# Editing an antibody Fv against an Arm DNA-binding domain-containing protein from Bacteroidales

The target is an Arm DNA-binding domain-containing protein from Bacteroidales bacteria, and the sequence used here may be only one domain of it. The binder is an antibody Fv, a heavy chain variable domain paired with a light one.

Target sequence: MATLKLTIFKAKVLKNGRHKIRVAVCHKRETSYIVTNFIIDSESQFKNGQVVKRPDASIMNTKLRNLLNEYQEALDSIKNPSLYDCSQLKNLIVHRCQSNTCPSFKEVSTTYVHIHQC

Starting binder, heavy then light chain: VH: QVQLVQSGAEVKKPGSSVKVSCKASGGIFSNYGYSWVRQAPGQGLEWMGGIKPLFGFINYAQKFQGRVTITADESTSTAYMELSSLRSEDTAVYYCARSELGRSGGGLSYWGRGTLVTVSS VL: DIQMTQSPSTLSASVGDRVTITCRASEGIEDWLAWYQQKPGKAPKLLIYKASNLQSGVPSRFSGSRSGTEFTLTISSLQPDDFATYYCQQYYNSPFTFGGGTKVEIK

Folding the sequences together gives this model.
């Protein structure tokens, strides 16, 4: 069963020390990542899947929950997820949020290695 | 109450650029998609592009690729459309419109009143 | 790009008439089609989404249907408020193209 959760890469920072929040797509014991536009100032502002220790944390968490819900809805619309590897499933989820089509997937280069097991 | 308030009419010379704003109210700005649709005098509707701020997704009609830039400013709840290298055939009313996200979302359910852009030498 | 062919381009009708407007998509778009009404000097107004769903606040005399790639907007009994231009739009795949429009005029 594929799962979605919010995460950060503690060692990967933007040029001013900030972190992008990502959606981890876990499927078939592999993980692929969707980069979001949500940025926190340090890793101490992300705990237990939520933004903390900033004045706008409540608003950010509401938007992140809505984003995660939209990706979950896209995942739930895929009839046979077992036909896809993790990278393919991630790409399909993203495409369904951009458009309403179910496109042919091109072969996908696997650039993400097992970072976290599900 | 949902409102999409657009910037005022503009008169432009060929070769210049125009940037139209669309300030949204009603709901959380990033929970929606925003599209730009134009209509030349006496003509039909033409979809130019759109933005989904929650995801950072931006799509352009290929006809406008390279001339149109669509952006959004979360802090002011405002979407923008900039069209460069203007020609006389770009004279039109430019609408912004809002849609729901997701598979239960519909078409463009709320529209601004439009912004007339006139391109004349 | 998905082309939307809308017909007729102009339609003359009387109050009380049943009016039918057609859009054909150049390829499959499932149910991802909307219908809009536009009056002169006004922004378009959404009538129908997902081919057959009536938008909130739209009178029940409006209905939409699909057969394959052919979509129909029907006004069961035309009212004075319904004289306007009608557009279809596919929102299956970008660019989300409109049909050419149908002007419904008083006979």
């Amino acid at each position: 069963m594929a799962t979605l959760k919010l995460t950060i890469f503690k060692a990967k920072v933007l040029k001013n020390g900030r972190h992008k929040i990502r959606v981890a797509v876990c499927h078939k014991r592999e993980t692929s990542y969707i980069v979001t536009n949500f940025i926190i100032d340090s890793e101490s502002q992300f705990k237990n899947g939520q933004v903390v220790k900033r004045p706008d944390a409540s608003i950010m968490n509401t938007k992140l929950r809505n984003l995660l819900n939209e990706y979950q809805e896209a995942l739930d619309s895929i009839k046979n997820p077992s036909l896809y590897d993790c990278s393919q499933l991630k790409n399909l989820i993203v495409h369904r949020c951009q458009s309403n089509t179910c496109p042919s997937f091109k072969e996908v280069s696997t650039t993400y290695v097992h970072i976290h097991q599900c | 109450q949902v409102q999409l308030v657009q910037s005022g009419a503009e008169v432009k010379k060929p070769g210049s650029s125009v940037k139209v704003s669309c300030k949204a109210s009603g709901g959380i700005f990033s929970n929606y998609g925003y599209s730009w649709v134009r209509q030349a005098p006496g003509q039909g509707l033409e979809w130019m592009g759109g933005i989904k701020p929650l995801f950072g997704f931006i799509n352009y009609a290929q006809k406008f690729q390279g001339r149109v830039t669509i952006t959004a400013d979360e802090s002011t709840s405002t979407a923008y459309m900039e069209l460069s290298s203007l020609r006389s055939e770009d004279t039109a009313v430019y609408y912004c419109a809002r849609s729901e996200l997701g598979r239960s979302g519909g078409g463009l359910s709320y529209w601004g009143r439009g912004t007339l852009v006139t391109v004349s030498s | 790009d998905i082309q939307m062919t809308q017909s007729p381009s102009t339609l003359s009708a009387s109050v009380g008439d049943r009016v039918t407007i057609t859009c054909r998509a150049s390829e499959g778009i499932e149910d991802w089609l909307a219908w809009y009404q536009q009056k002169p000097g006004k922004a378009p107004k959404l009538l129908i989404y997902k081919a057959s769903n009536l938008q909130s606040g739209v009178p029940s005399r409006f209905s939409g249907s699909r057969s394959g790639t052919e979509f129909t907007l029907t006004i069961s009994s035309l009212q004075p408020d319904d004289f306007a231009t009608y557009y279809c739009q596919q929102y299956y795949n970008s660019p989300f193209t409109f049909g050419g429009g149908t002007k419904v005029e008083i006979k």

The prefixes H: and L: mark the binder's heavy and light chains, and residues without a prefix belong to the target. Antibody numbering simply counts along each chain.

The site combines helical residues with a short loop. One helical stretch supplies K63, N66, L67, E70, Y71 and E73; another supplies V94, H95, C97, Q98 and S99, and runs into loop residues N100, T101 and C102. F38 lies in a separate loop nearby. The surface is mixed: greasy spots at L67, Y71 and V94, acids at E70 and E73, a base at K63, and many polar groups around N100.

In the starting design, H:L54 and H:F55 in CDR-H2 cover the first helical stretch, while H:F57 packs on V94, C97 and Q98. H:K52 hydrogen-bonds to the backbone of C97. CDR-H3 lies along E70 and E73, and the light chain sits near N100 and T101. Framework residue H:E74 forms a salt bridge with K63.

Both the structures and the outcomes below are computed, so laboratory experiments could tell a different story. Each mutant is compared with the working design, the best one so far.

1. The first mutant pairs H:L101R in CDR-H3 with L:W32L in CDR-L1. Together the edits are predicted to leave the stability of the complex about unchanged, so the starting design stays in place. H:L101 packs on E70; the arginine packs on both N66 and E70, and nearby H:K52 gains a salt bridge with E70. On the light chain, L:W32 packs on N100, and the smaller leucine hardly reaches it. New contacts beside an acid may be offsetting lost aromatic packing, but the pair can't be separated.

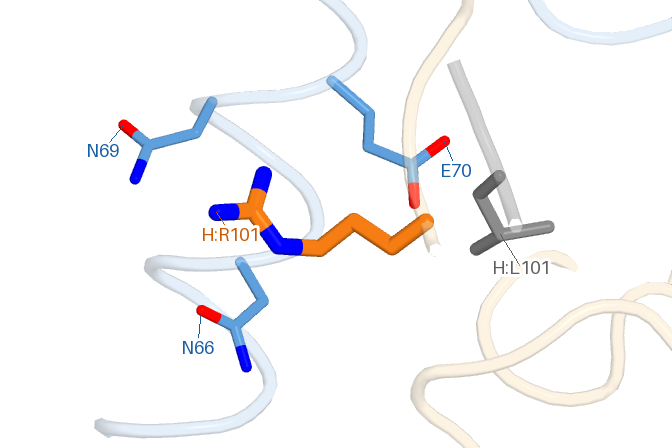
Edit H:L101R near target residues N66, N69 and E70, with the old side chain in gray, the new one in orange and the target in blue. The close-ups each come from a single predicted structure, whose polar contacts are dashed; the description keeps to bonds found in a majority of the models.

2. The next mutant carries one edit, H:S30Y, in CDR-H1. It is predicted to stabilize the complex, and it becomes the working design. The serine makes little contact with K63, whereas the tyrosine packs against it. H:L54 gives up its packing on F38 in the same model, which evidently costs less than the tyrosine brings. A likely reason is size: a broad aromatic ring can cover the long side chain of a lysine, and a serine can't.

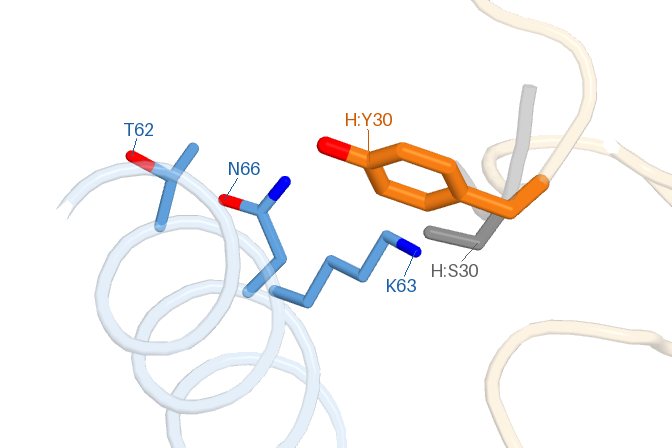
Edit H:S30Y beside target residues T62, K63 and N66.

3. The same position changes again with H:Y30Q. This edit is predicted to destabilize the complex, and the tyrosine stays. Glutamine still packs on K63, so the listed contact survives and doesn't by itself account for the loss. What goes is the aromatic ring, and glutamine's slimmer, more polar side chain probably makes a poorer cover for the lysine.

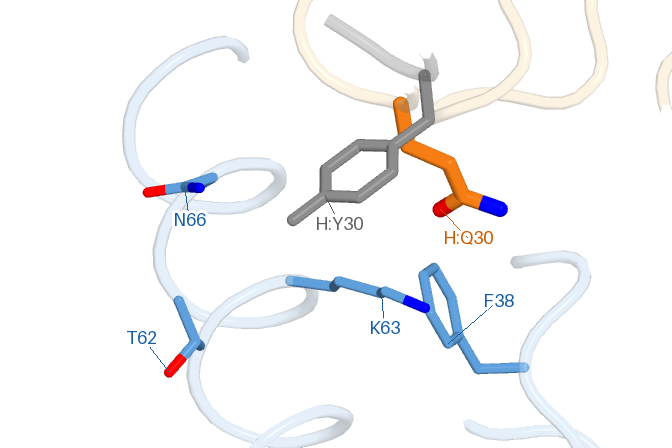
Edit H:Y30Q beside target residues F38, T62, K63 and N66.

4. H:F57N swaps an aromatic side chain in CDR-H2 for a small polar one. The complex is predicted to be about as stable as before, and the working design stands. H:F57 packs on C97 and Q98 here; asparagine keeps only Q98. Elsewhere, H:F55 picks up packing on Q98, and L:Y92 both packs on H95 and hydrogen-bonds to it through its backbone. Those gains may make up for the lost greasy contact.

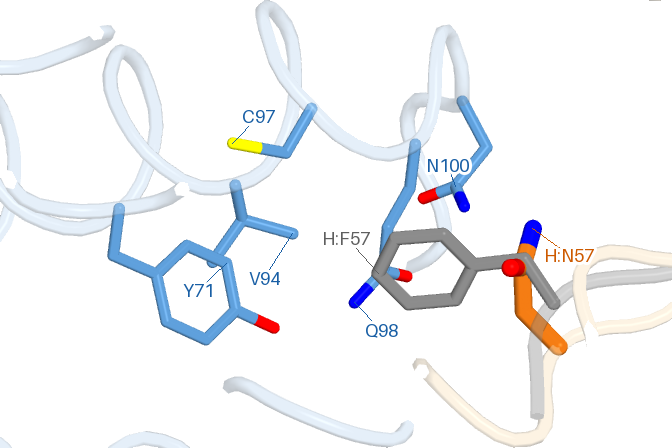
Edit H:F57N near target residues Y71, V94, C97, Q98 and N100.

5. Two light-chain edits come together: L:W32Y in CDR-L1 and L:Y92F in CDR-L3. No real change in stability is predicted, and neither edit is carried forward. L:W32 has only a slight contact with N100 in this design, and the tyrosine has an equally slight one with R96. L:Y92 packs on T101, while the phenylalanine just grazes S99. All four side chains are aromatic, and three of them touch the target only lightly, so there may be little here to win or lose.

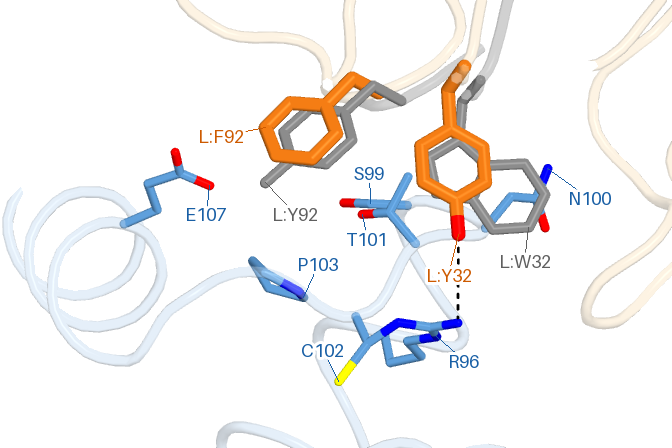
Edits L:W32Y and L:Y92F near target residues R96, S99, N100, T101, C102, P103 and E107.

6. This mutant joins H:L54Y in CDR-H2 to H:G102R in CDR-H3. It is predicted to destabilize the complex strongly, and both edits are dropped. In the working design, H:L54 packs on K63, N66 and L67, and the backbone of H:G102 hydrogen-bonds to E70. The model doesn't settle on a reliable placement for the mutant, so there are no new contacts to read. Both edits add bulk where the working design fits closely, which may be the trouble, though either one could be responsible.

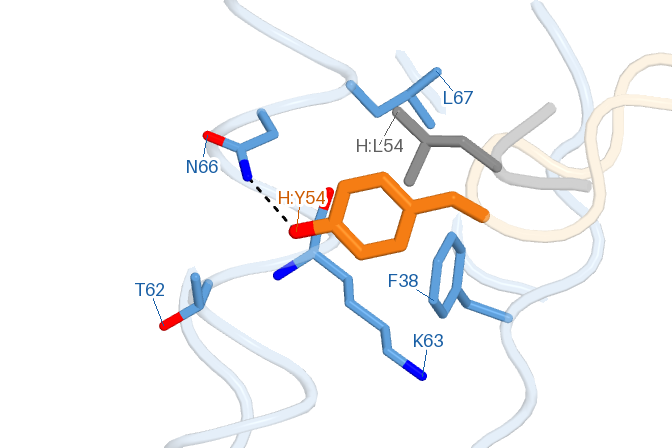
Edit H:L54Y near target residues F38, T62, K63, N66 and L67.

7. H:K52E and H:L54D put two acids into CDR-H2. The pair is predicted to destabilize the complex by a wide margin, and the working design is kept. Before the change, the side chain of H:K52 hydrogen-bonds to the backbone of C97, and H:L54 packs on K63, N66 and L67. Again the mutant has no dependable modelled pose. Trading a base and a greasy side chain for two negative charges probably suits a surface containing E70 and L67 badly, but the two effects aren't separated.

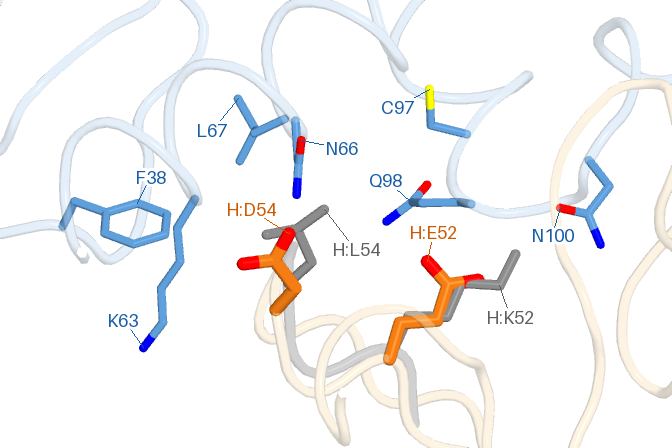
Edits H:K52E and H:L54D laid onto the earlier design's pose, near target residues F38, K63, N66, L67, C97, Q98 and N100.

8. H:Y30W in CDR-H1 is combined with H:F55Y in CDR-H2. The combination is predicted to be strongly destabilizing and goes no further. Its contacts suggest nothing of the kind. Tryptophan keeps the packing on K63 and adds N66; H:Y55 keeps all of phenylalanine's packing on L67, E70, Y71 and C97, and adds a hydrogen bond to E70. The contacts therefore don't explain the result, and nothing shows which edit is to blame.

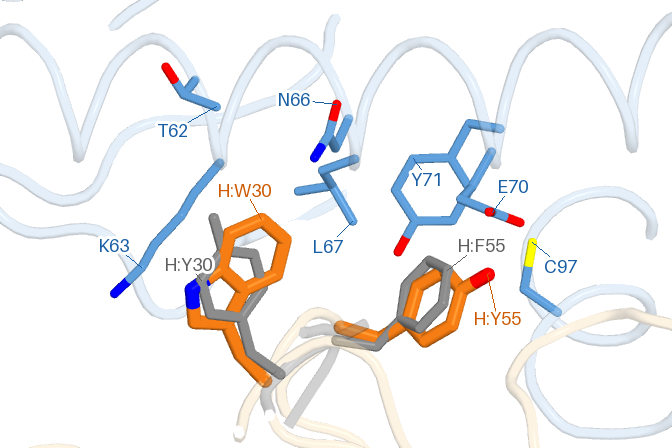
Edits H:Y30W and H:F55Y near target residues T62, K63, N66, L67, E70, Y71 and C97.

9. L:Y92P places a proline in CDR-L3. Predicted stability is about the same as before, so the tyrosine remains. Both residues pack on T101. With proline, the backbone at this position also hydrogen-bonds to S99, and L:E30 forms a hydrogen bond with S104. The extra polar contacts may simply balance the loss of the larger aromatic side chain.

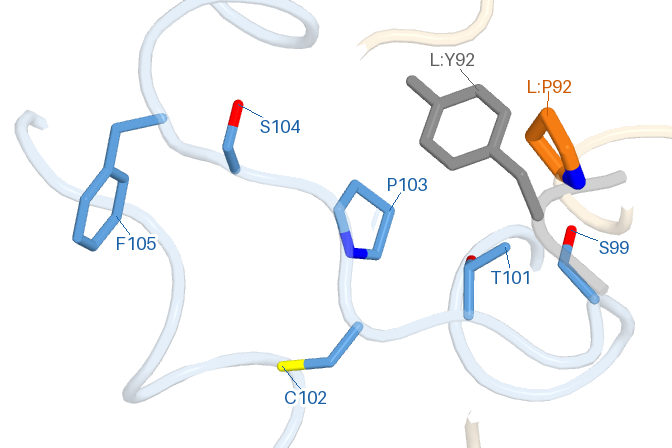
Edit L:Y92P near target residues S99, T101, C102, P103, S104 and F105.

10. Two more CDR-L3 edits arrive as a pair, L:S94L and L:F96W. Together they are predicted to stabilize the complex, and both enter the working design. L:S94 makes only faint contact with S99, while leucine packs on Q98. L:F96 grazes Q98 and S99, and tryptophan packs firmly on S99. Larger, greasier side chains probably fill space that the light chain was leaving loosely covered, although the share owed to each is unknown.

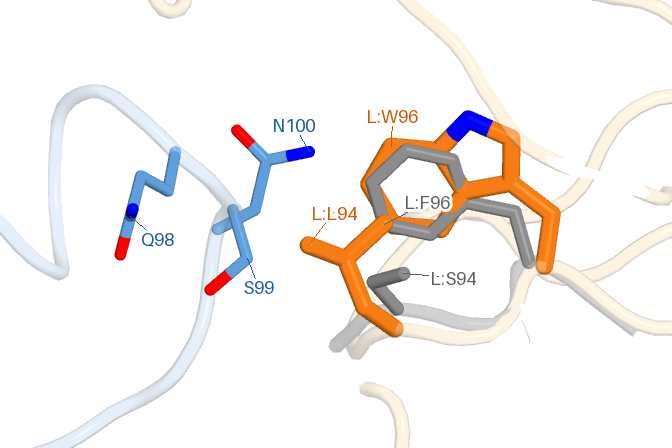
Edits L:S94L and L:F96W near target residues Q98, S99 and N100.

11. In CDR-H3, H:L101T is paired with H:G105A. The mutant is predicted to stabilize the complex and becomes the working design. H:L101 has little more than a glancing contact with E70; threonine hydrogen-bonds to it. H:G105 has no steady contact, and alanine packs on N100. H:K52 and the backbone of H:E100 also gain hydrogen bonds to N100, and the backbone of H:R103 gains one to E73. In exchange, L:W32, L:Y91 and L:Y92 let go of N100. A polar side chain next to an acid is a sensible match, but the edits share the credit.

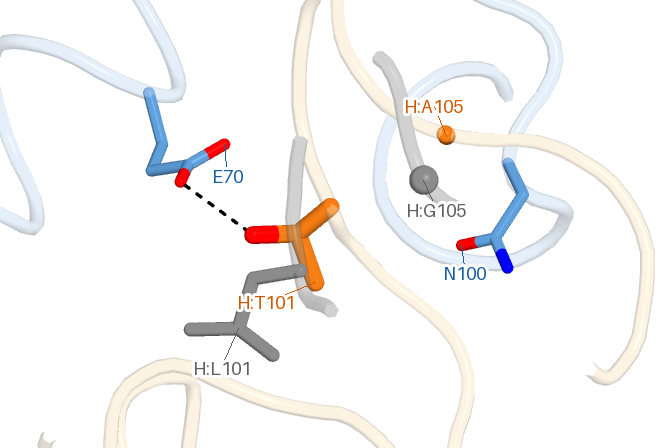
Edits H:L101T and H:G105A near target residues E70 and N100.

12. H:L54N in CDR-H2 comes with H:R103K in CDR-H3. A large destabilization is predicted, and neither edit is kept. H:L54 packs on K63, N66 and L67; asparagine instead hydrogen-bonds to the backbone of K63. H:K103 retains arginine's listed contacts with E73. The whole pose shifts, and H:K52 and H:E100 lose their hydrogen bonds to N100. Losing leucine's greasy packing is the likelier cause, but this mutant alone doesn't prove it.

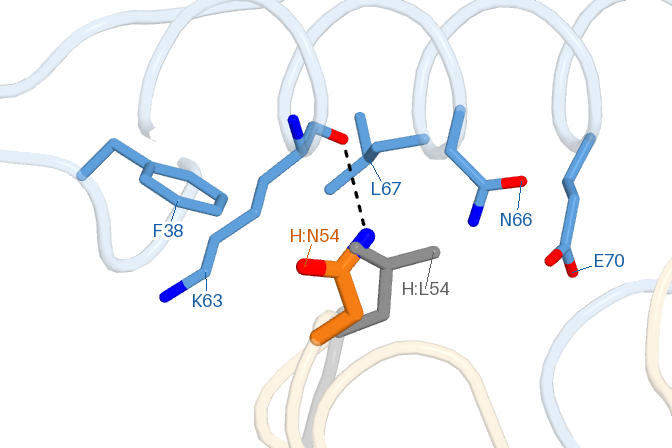
Edit H:L54N near target residues F38, K63, N66, L67 and E70.

13. Another pair at the same positions is H:L54T with H:R103I. It too is predicted to destabilize the complex greatly, and the working design holds. Threonine packs on F38 and L67 but gives up K63 and N66. Isoleucine keeps the contacts with E73 and adds packing on S77. H:K52 gains a salt bridge with E70 while losing its hydrogen bonds to N100 and the backbone of Q98. Threonine is smaller and more polar than leucine, which may leave the patch poorly covered; the part played by isoleucine is unclear.

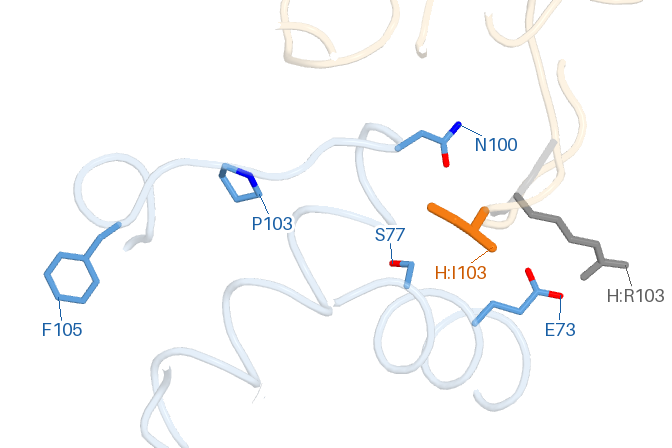
Edit H:R103I near target residues E73, S77, N100, P103 and F105.

14. H:F55L is a single edit in CDR-H2. It is predicted to destabilize the complex, and phenylalanine stays. Leucine packs on the same four residues, L67, E70, Y71 and C97. Around it, though, the backbone hydrogen bonds from H:G102 to E70 and from H:E100 to N100 disappear, as does the one from H:K52 to the backbone of Q98. Leucine is greasy too, so the missing aromatic ring is the plausible difference.

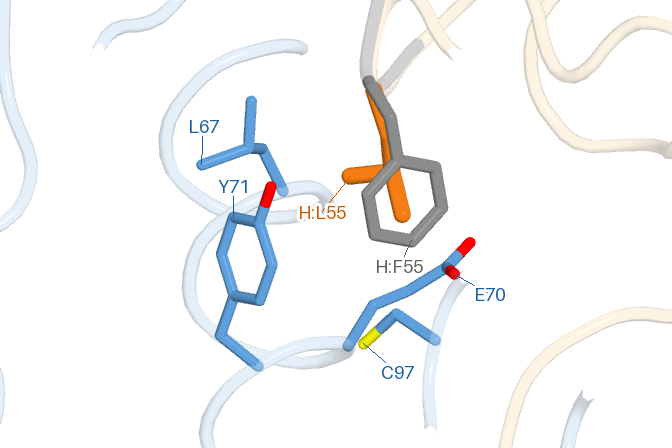
Edit H:F55L near target residues L67, E70, Y71 and C97.

15. H:L54E tests a lone acid in CDR-H2. The predicted effect is strongly destabilizing, and leucine is retained. Glutamate still packs on K63 and N66 and hydrogen-bonds to N66, but its packing on L67 is gone. The pose shifts, and H:K52 loses its hydrogen bonds to N100 and to the backbones of C97 and Q98. A charged group is probably a poor substitute for a greasy one against L67, even with K63 close by.

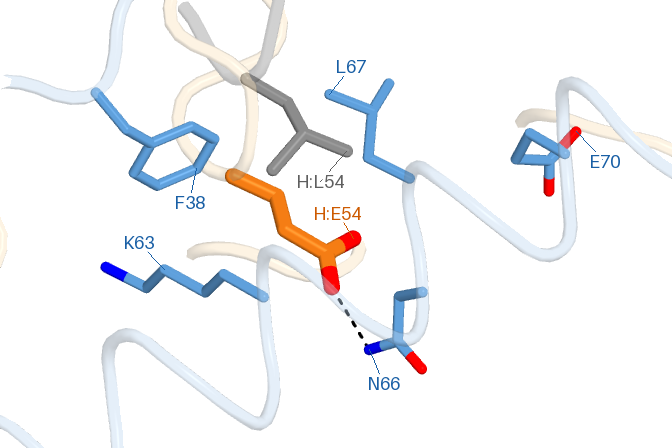
Edit H:L54E near target residues F38, K63, N66, L67 and E70.

16. H:F55Y and H:F57W alter two aromatic residues of CDR-H2 at once. This mutant is predicted to destabilize the complex severely, and the working design is unchanged. H:Y55 keeps phenylalanine's packing and adds a hydrogen bond to E70; H:W57 keeps V94, C97 and Q98 and adds Y71. Yet the pose shifts, and H:K52, H:E100 and H:A105 all lose contact with N100. The added bulk and polarity may disturb a close fit, but the edits can't be told apart.

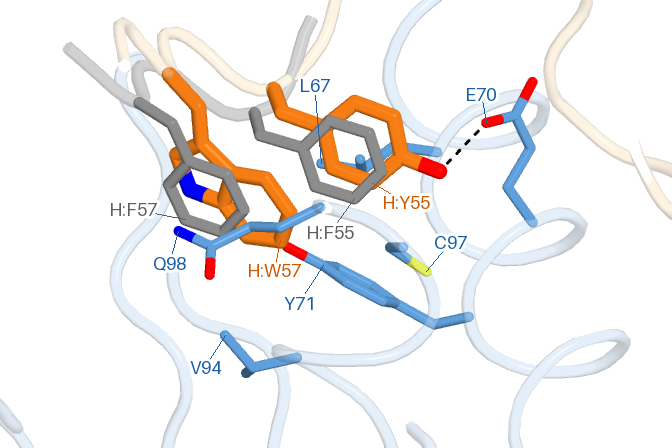
Edits H:F55Y and H:F57W near target residues L67, E70, Y71, V94, C97 and Q98.

The best design overall is therefore the one reached with H:L101T and H:G105A, which also carries H:S30Y, L:S94L and L:F96W. It is predicted to be far more stable in complex than the starting design.

Final binder, heavy then light chain: VH: QVQLVQSGAEVKKPGSSVKVSCKASGGIFYNYGYSWVRQAPGQGLEWMGGIKPLFGFINYAQKFQGRVTITADESTSTAYMELSSLRSEDTAVYYCARSETGRSAGGLSYWGRGTLVTVSS VL: DIQMTQSPSTLSASVGDRVTITCRASEGIEDWLAWYQQKPGKAPKLLIYKASNLQSGVPSRFSGSRSGTEFTLTISSLQPDDFATYYCQQYYNLPWTFGGGTKVEIK

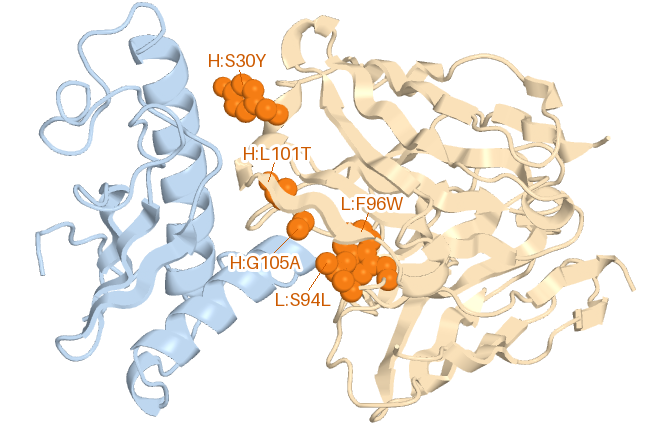
The whole final complex, with the target in pale blue, the binder in pale orange and the side chains that differ from the start as orange spheres.

What does this target want from a binder? Above all, the predictions favor a greasy, close-fitting CDR-H2. Leucine at H:54 covers K63, N66 and L67, and every replacement tried fares far worse: glutamate does so alone, while tyrosine, aspartate, asparagine and threonine do so alongside other edits. Phenylalanine at H:55 is favored over leucine; tyrosine there appears only in losing pairs, so its own effect is unsettled. H:57 is more forgiving, since asparagine was about neutral in an earlier version of the design.

At H:30, a tyrosine over K63 is favored over serine and glutamine, with tryptophan unresolved. Near E70, a small polar side chain at H:101 looks useful, and a small residue at H:105 can sit against N100, though these two were tested only together. Keeping H:K52 is prudent because it reaches C97, Q98 and N100, while acid there was tried only beside another acid. On the light chain, larger greasy side chains at L:94 and L:96 are favored as a pair, whereas L:32 and L:92 appear tolerant. The main things to avoid are charge or polarity at H:54, and trusting an added contact to mean a more stable complex.